Scientist: How does a nanobody grip a site where greasy strand residues lie among charged and polar loops? Our target is an archaeal MBL fold metallo-hydrolase.

Target: MHKIFIPGTAGDYESVCEGKSSGGIIIYGEKTIIIDPGIGFIVKSGLKKADLILISDNDLLYSNDTNALIKTFNAKICDNNYDNIKKIQNSFKIMTQKYILGYINNLKLTKSFAEEFKDTNILVLRCETITVDDMINLIEYINPELTILTGFKKNIDPIEYTRNLKKELQKYKKENIKTQIVAAKEQMTINPESYNIKLKQKSLKGFI

Starting nanobody: EVQLVESGGGLVQAGGSLRLSCVASGIDISNNFLAWYRQPPGNERDWVATIGRSETLYADSVKGRFTVSRDNAKNTLYLQMNSLEPEDTATYYCWDRYSDIWGQGTLVTVSS

The predicted pose of the binder on its target:
């Protein structure tokens, strides 16, 4: 029930031309929330319903499948009338029953922006629009339980990109950066509860 | 040892009010993501309300009647339940996301 699905991870039109989807994410819960239904989103989504659509930017990479979702599922574009959804710049903060998710796109990083996302458990970063320096600064400030990287341009190896980001984070050596960093793959499913691991691992499970 | 201990349950007539408490020990809950759940007799556990650092969220069935709050000085989570209905009869549990610990529950019975 509480899961995150990533239909597509492409960060540019060149990847889309090779058959990948630029589509963002689906948050499953009491409502089915869609963020950035880009090109190829519907085809790779497997959706049975859709309630809300969040669009970070009007570029087709983020919005192409919006009208099809509205016609097929009567989904509604979010206009900031919901208690649990906050738009900050081109990014979204979503409070669910069990976690807070931050979806970051087109970032202009300021202290006030970072403060808005301080309590984020799961941070989703669109790599094609965020500089590595801004990612590092935001991750260090938030220190989420999980960081999901998506939005990879054609010439970017997601595994190598993620490895390099981890290396750069280690250079800062600030106290206990404990976030797990995952490179998204097309049609990846994430269980958001599996990444509250700090305390499950420290609950003396497996200690002698 | 991390513990969450609920209290304040009991028998109340429909239309009445109760305040549930969840006292935490072994952890500081002042910045934690905390929730109330309830389990009606013979049914699965249902989500009731959540409080984060600055935000709250409520199930539709309790919105406007229940209020979740936190007293950081007492390390305690509260659930104020007003306009109680027989359908609110359940064992109420608090949950802390950070520790993934549940309390033992407190029974609320709403009679007509």
């Amino acid at each position: 029930m509480h899961k995150i699905f990533i239909p597509g991870t492409a960060g540019d039109y060149e990847s889309v031309c090779e058959g990948k989807s630029s589509g963002g994410i689906i948050i499953y819960g009491e409502k089915t929330i869609i963020i950035d239904p880009g090109i190829g989103f519907i085809v790779k989504s497997g959706l049975k319903k859709a309630d809300l659509i969040l669009i970070s930017d009007n570029d087709l990479l983020y919005s192409n499948d919006t009208n099809a979702l509205i016609k097929t599922f009567n989904a509604k574009i979010c206009d900031n009338n919901y208690d649990n959804i906050k738009k900050i710049q081109n990014s979204f903060k979503i409070m669910t029953q069990k976690y807070i998710l931050g979806y970051i796109n087109n970032l202009k990083l300021t202290k006030s922006f970072a403060e808005e996302f301080k309590d984020t458990n799961i941070l989703v970063l669109r790599c094609e629009t965020i500089t590595v320096d801004d990612m590092i600064n935001l991750i260090e400030y938030i220190n989420p339980e999980l960081t999901i990287l998506t939005g990879f341009k054609k010439n970017i190896d997601p595994i190598e990109y993620t490895r390099n980001l981890k290396k750069e984070l280690q250079k800062y050596k600030k106290e206990n950066i404990k976030t797990q960093i995952v490179a998204a793959k097309e049609q990846m499913t994430i269980n958001p509860e599996s990444y509250n691991i700090k305390l499950k691992q420290k609950s003396l499970k497996g200690f002698i | 040892e991390v513990q969450l201990v609920e209290s304040g349950g009991g028998l109340v007539q429909a239309g009445g009010s109760l305040r549930l408490s969840c006292v935490a020990s072994g952890i500081d809950i002042s910045n934690n993501f905390l929730a109330w759940y309830r389990q009606p007799p013979g049914n699965e556990r249902d989500w009731v309300a959540t409080i984060g650092r600055s935000e709250t969220l409520y199930a539709d069935s309790v919105k406007g009647r229940f209020t979740v709050s936190r007293d950081n000085a007492k390390n305690t989570l509260y659930l104020q339940m007003n306009s109680l209905e027989p359908e609110d009869t359940a064992t109420y549990y608090c949950w802390d996301r950070y520790s993934d610990i549940w309390g033992q529950g407190t029974l609320v019975t709403v009679s007509s």

Colleague: It has to cover the hydrophobic surface while accommodating the charges. All structures and binding changes here are computed, not measured. Numbering is sequential along each chain, rather than by an antibody scheme, and each step builds on the best design so far, the template.

Scientist: The first swaps are Phe33Leu and Glu55Thr. In CDR1, Phe33 covers target Met95 and Gln97 through Ile100. In CDR2, Glu55 touches target Met95 and pairs with Lys93, but sits near Asp119. Does the binder attach better?

Colleague: Yes, it is predicted to, and both swaps carry forward. Leu33 keeps target Lys98, Tyr99 and Ile100, Thr55 keeps Met95, and binder Arg53 gains a backbone hydrogen bond to target Asp119. Relieving repulsion between acids may outweigh the lost salt bridge, though neither swap is tested alone.

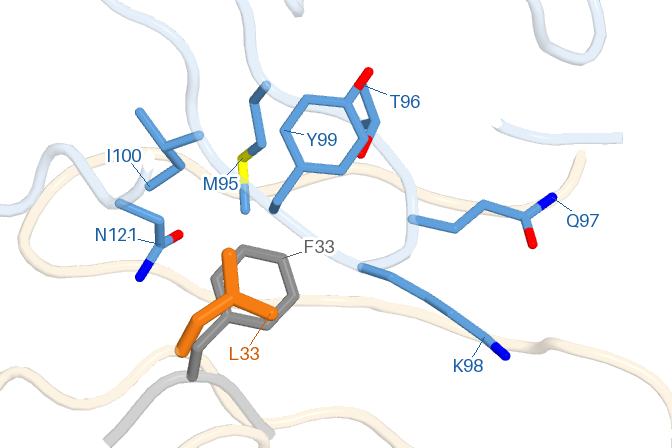
Phe33Leu near target Met95, Lys98, Tyr99 and Ile100, with the old side chain gray, the new orange and target residues blue. In every panel, a dashed line is a polar contact in that particular model; only those that persist from model to model count as bonds in the text.

Scientist: Next are Leu33Ile and Leu57Thr. Leu33 has those three contacts, and Leu57 in CDR2 rests against target Asn84, Met95 and Thr96. How does this variant compare?

Colleague: Its predicted affinity falls far short of the template's, with no reliable placement on the target. Both replacements branch close to the backbone, which may spoil the fit.

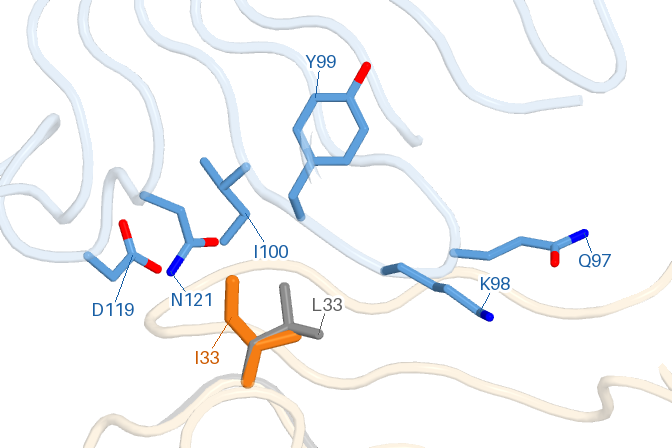
Leu33Ile overlaid on the template pose, near target Lys98, Tyr99 and Ile100.

Scientist: Arg53 in CDR2 forms a salt bridge with target Glu115 and contacts Lys118 and Asp119. Tyr98 in CDR3 grazes target Lys198 and Leu199. Is Arg53Lys with Tyr98Asn an improvement?

Colleague: Yes, a predicted improvement, and the new template. Lys53 only brushes target Glu115 and Asp119, while Asn98 has no steady partner. The binder shifts: its Leu33 gains target Met95, its Leu57 loses that contact, and its Trp47 reaches target Glu30. With salt bridges lost too, the contacts don't readily explain the gain.

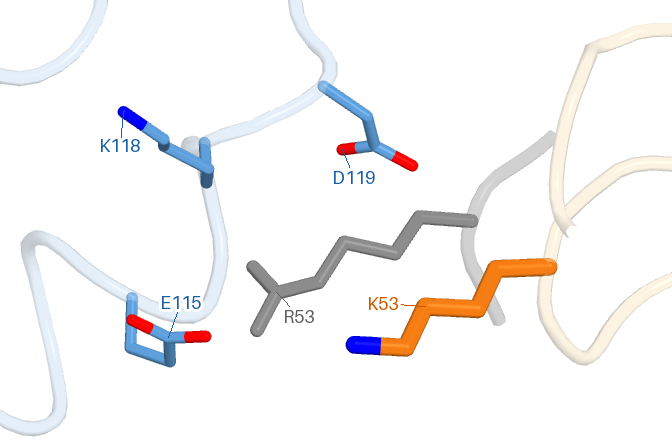
Arg53Lys beside target Glu115, Lys118 and Asp119.

Scientist: Thr50 in CDR2 lies against target Gln97 and hydrogen-bonds to its backbone, while binder Leu57 meets target Asn84 and Thr96. Is binding better with Thr50Tyr and Leu57Ile?

Colleague: No, it is predicted to be much worse, leaving no trustworthy arrangement. Tyrosine probably cannot put its hydroxyl where threonine's sits, though isoleucine may also contribute.

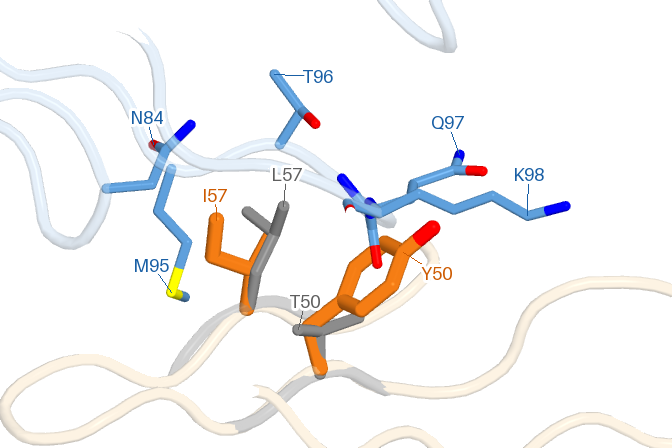
Thr50Tyr and Leu57Ile overlaid near target Asn84, Thr96 and Gln97.

Scientist: Arg97 in CDR3 pairs with target Glu145, lies against Tyr99 and Asn121, and hydrogen-bonds to Tyr195 and the Lys98 backbone. Binder Thr55 now touches target Asp83 and Met95. Do Thr55Val and Arg97Gln strengthen attachment?

Colleague: No, the modelled attachment is far weaker and its geometry uncertain. Glutamine lacks arginine's charge and reach, and valine removes a hydroxyl, so either could matter.

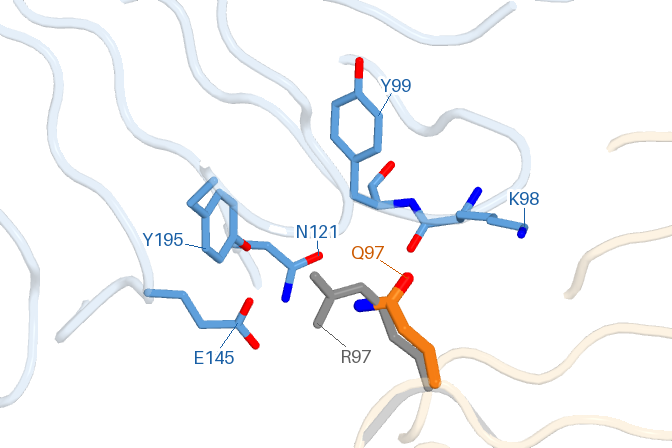
Arg97Gln overlaid near target Lys98, Glu145 and Tyr195.

Scientist: How does Leu33Tyr with Arg97Trp compare? Leu33 covers target Met95, Lys98, Tyr99 and Ile100, and Arg97 holds its network around target Glu145.

Colleague: Computed affinity falls well below the template's, without a dependable pose. Two bulky rings may crowd neighboring parts of the site, and tryptophan cannot form the salt bridge.

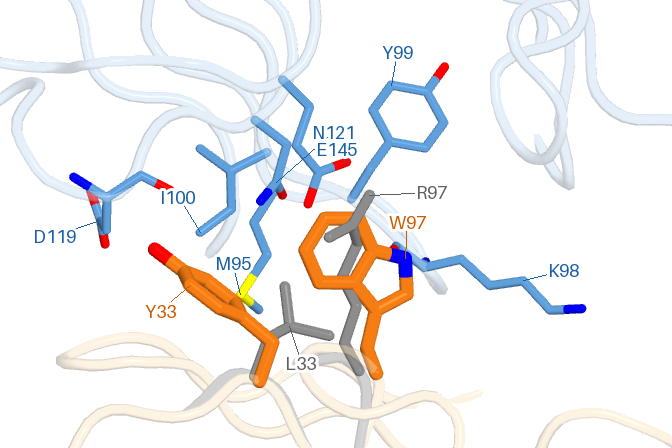
Arg97Trp and Leu33Tyr overlaid near target Tyr99, Ile100 and Glu145.

Scientist: Ala59Tyr changes a CDR2 residue that skims target Glu30, and Arg97Ala changes that same partner of target Glu145. Is this an improvement?

Colleague: No, a large predicted setback, with no clear docking position. Alanine is unlikely to crowd anything, so losing arginine's interactions is a plausible common thread, although the new tyrosine could also interfere.

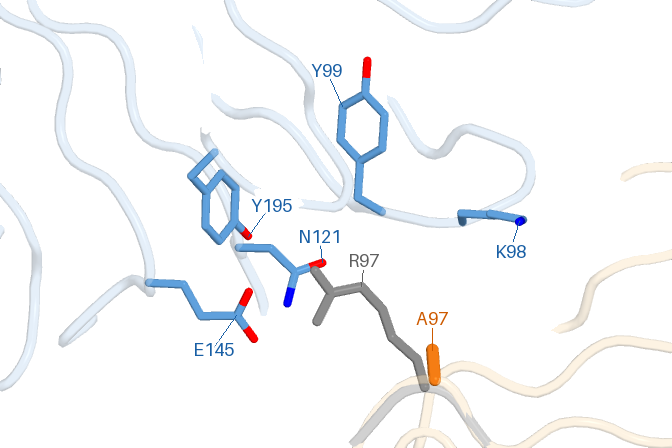
Arg97Ala overlaid near target Tyr99, Asn121 and Glu145.

Scientist: Binder Thr55 contacts target Asp83 and Met95, which its CDR2 neighbor Thr56 only brushes. Does the nanobody bind better with Thr55Lys and Thr56Asn?

Colleague: No, far worse in the prediction, and the interface is unresolved. Lysine might seem suited to target Asp83, but a nearby opposite charge may not help if the longer chain fits poorly.

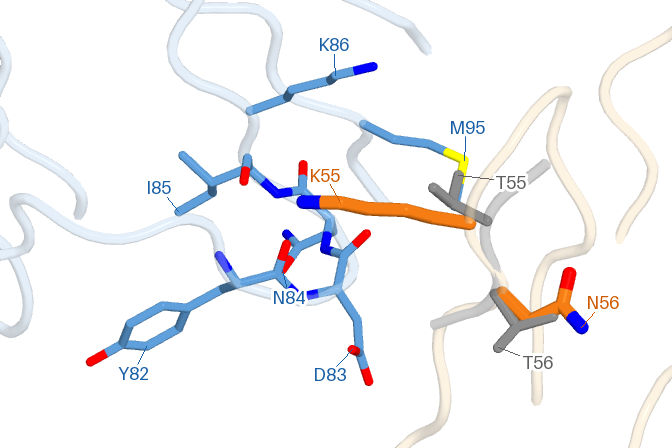
Thr55Lys and Thr56Asn overlaid near target Asp83, Lys86 and Met95.

Scientist: Now come Ile51Val and Leu57Arg in CDR2. Ile51 hardly reaches target Met95, while Leu57 leans on target Asn84 and Thr96. Is attachment tighter?

Colleague: No, it is expected to be much looser, and no convincing complex emerges. Putting a long, charged chain in leucine's place may be costly, though valine could disturb the loop.

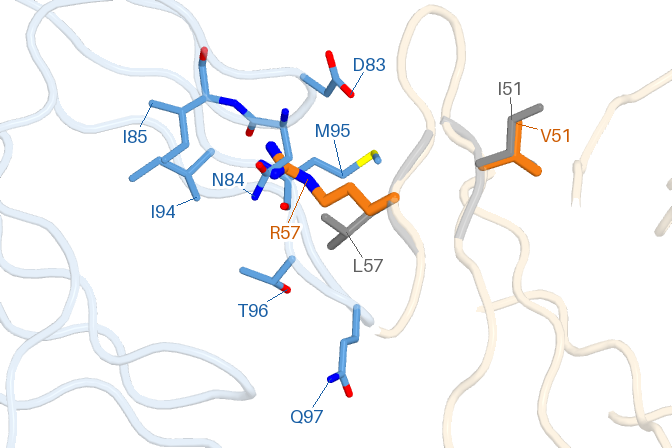
Leu57Arg and Ile51Val overlaid near target Asn84, Met95 and Thr96.

Scientist: Binder Thr50 bonds to the target's Gln97 backbone, and Trp95 in CDR3 lies against target Lys98. Where does Thr50Ile with Trp95Asn stand?

Colleague: Far below the template in predicted affinity, with its placement in doubt. Isoleucine has no hydroxyl for that bond, and asparagine offers lysine little packing surface. Either loss could explain it.

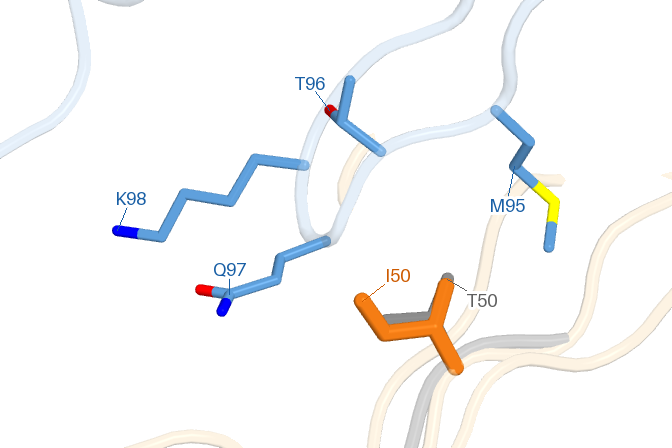
Thr50Ile overlaid near target Thr96, Gln97 and Lys98.

Scientist: Do Leu57Trp and Trp95Glu improve matters? The leucine touches target Asn84 and Thr96, and the tryptophan target Lys98.

Colleague: No, modelled binding drops sharply, and no contacts can be trusted. Glutamate's attraction to lysine may not replace a broad ring, or tryptophan may be too large at position 57.

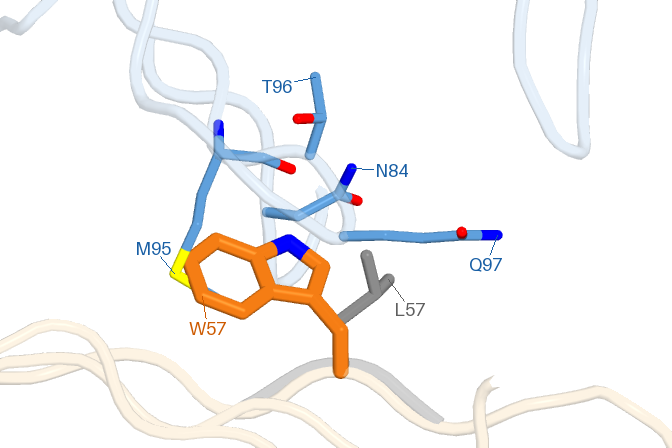
Leu57Trp overlaid near target Asn84, Met95 and Thr96.

Scientist: Is binding stronger with Thr55Arg and Leu57Gln? Thr55 sits against target Asp83 and Met95, and Leu57 against target Asn84 and Thr96.

Colleague: No, it is predicted to be far weaker, without a settled orientation. Long polar chains may suit this surface less well than compact ones.

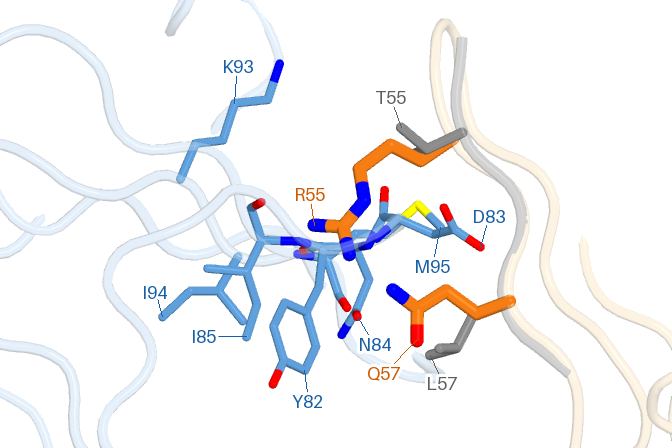
Leu57Gln and Thr55Arg overlaid near target Asp83, Asn84 and Met95.

Scientist: Leu33Asn changes the residue covering target Met95 and Lys98 through Ile100. It comes with Tyr58His in CDR2, where tyrosine grazes target Glu30. Does this attach better?

Colleague: No, much less well by prediction. The binder sits elsewhere, with Asn33 hydrogen-bonding to target Asn137 and His58 skimming target Lys111 and Tyr141. Losing hydrophobic cover may release it from the original site.

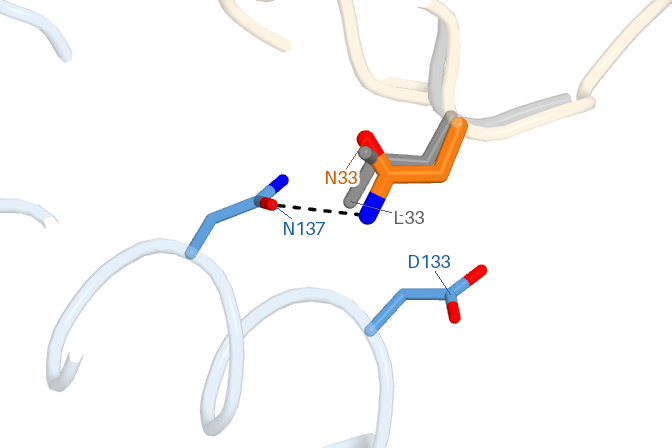
Leu33Asn near target Asp133 and Asn137, with the old binder laid onto the new pose.

Scientist: In CDR2, Gly52 scarcely meets target Met95, and Lys53 lightly touches target Glu115 and Asp119. How does Gly52His with Lys53Gln compare?

Colleague: Its predicted affinity closely matches the template's, so neither swap is kept. His52 contacts target Met95, Ile100 and Asp119, hydrogen-bonding to the last, while binder Leu33 loses Met95. Gains and losses may cancel.

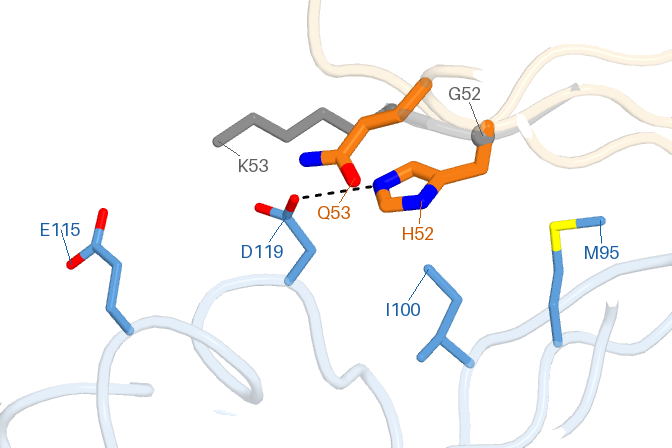
Gly52His and Lys53Gln beside target Met95, Ile100, Glu115 and Asp119.

Scientist: Is Gly52His with Ser99Tyr an improvement? Gly52 has that faint contact with target Met95, and Ser99 in CDR3 has no steady partner.

Colleague: Yes, a predicted improvement, and both swaps stay. His52 rests against target Ile100 and Asp119, and binder Lys53 gains a salt bridge to Asp119, although Leu33 again loses target Met95. Histidine may help when lysine remains beside it. The binder's new Tyr99 makes no steady target contact, but could contribute indirectly.

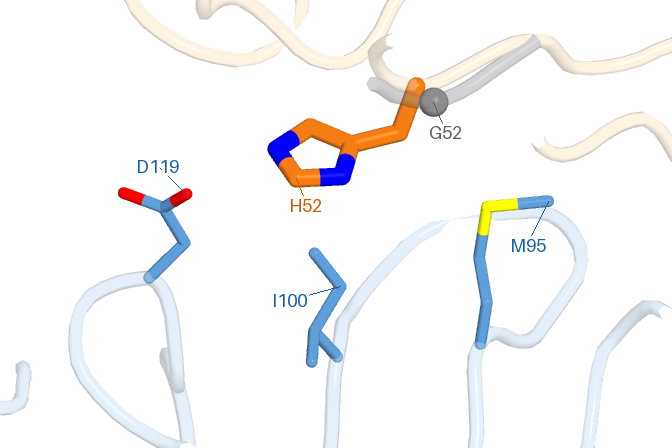
Gly52His near target Met95, Ile100 and Asp119, with the old binder laid onto the new pose.

Scientist: Which design comes out best overall?

Colleague: That one, carrying Phe33Leu, Gly52His, Arg53Lys, Glu55Thr, Tyr98Asn and Ser99Tyr. It is predicted to bind far better than the start, with a confidently modelled interface.

Final nanobody: EVQLVESGGGLVQAGGSLRLSCVASGIDISNNLLAWYRQPPGNERDWVATIHKSTTLYADSVKGRFTVSRDNAKNTLYLQMNSLEPEDTATYYCWDRNYDIWGQGTLVTVSS

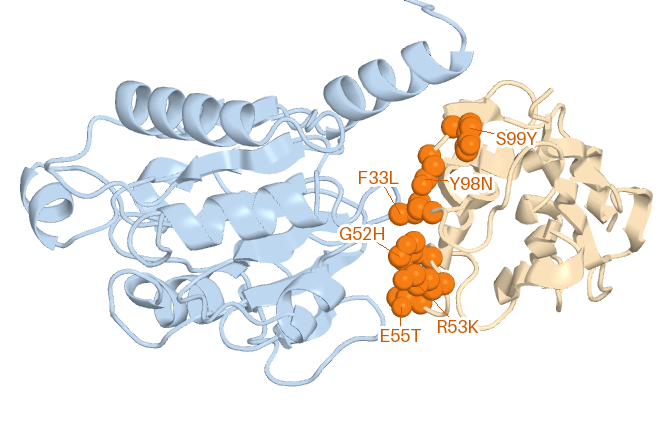
The final complex, with the target pale blue, the binder pale orange and side chains that differ from the start as orange spheres.

Scientist: So what does this target want from a binder?

Colleague: The predictions favor a hydrophobic center flanked by well-placed positive charges. Binder Leu33 covers target Lys98, Tyr99 and Ile100, while binder Tyr37 and Trp95 lay aromatic surface against that lysine. Binder Arg97 pairs with target Glu145, and binder Lys53, beside His52, with target Asp119. The binder's small Thr50 hydrogen-bonds to the backbone of target Gln97, a residue that framework Trp47 also touches. Binder Thr55 and Leu57 provide modest, uncharged packing around target Asn84, Met95 and Thr96.

The predictions disfavor replacing the binder's Arg97, Trp95 or Leu57, enlarging Thr50, putting long charged chains at 55, or making 33 polar. Because the swaps come in pairs, these preferences are inferences, and even conservative pairs can cost much of the predicted binding.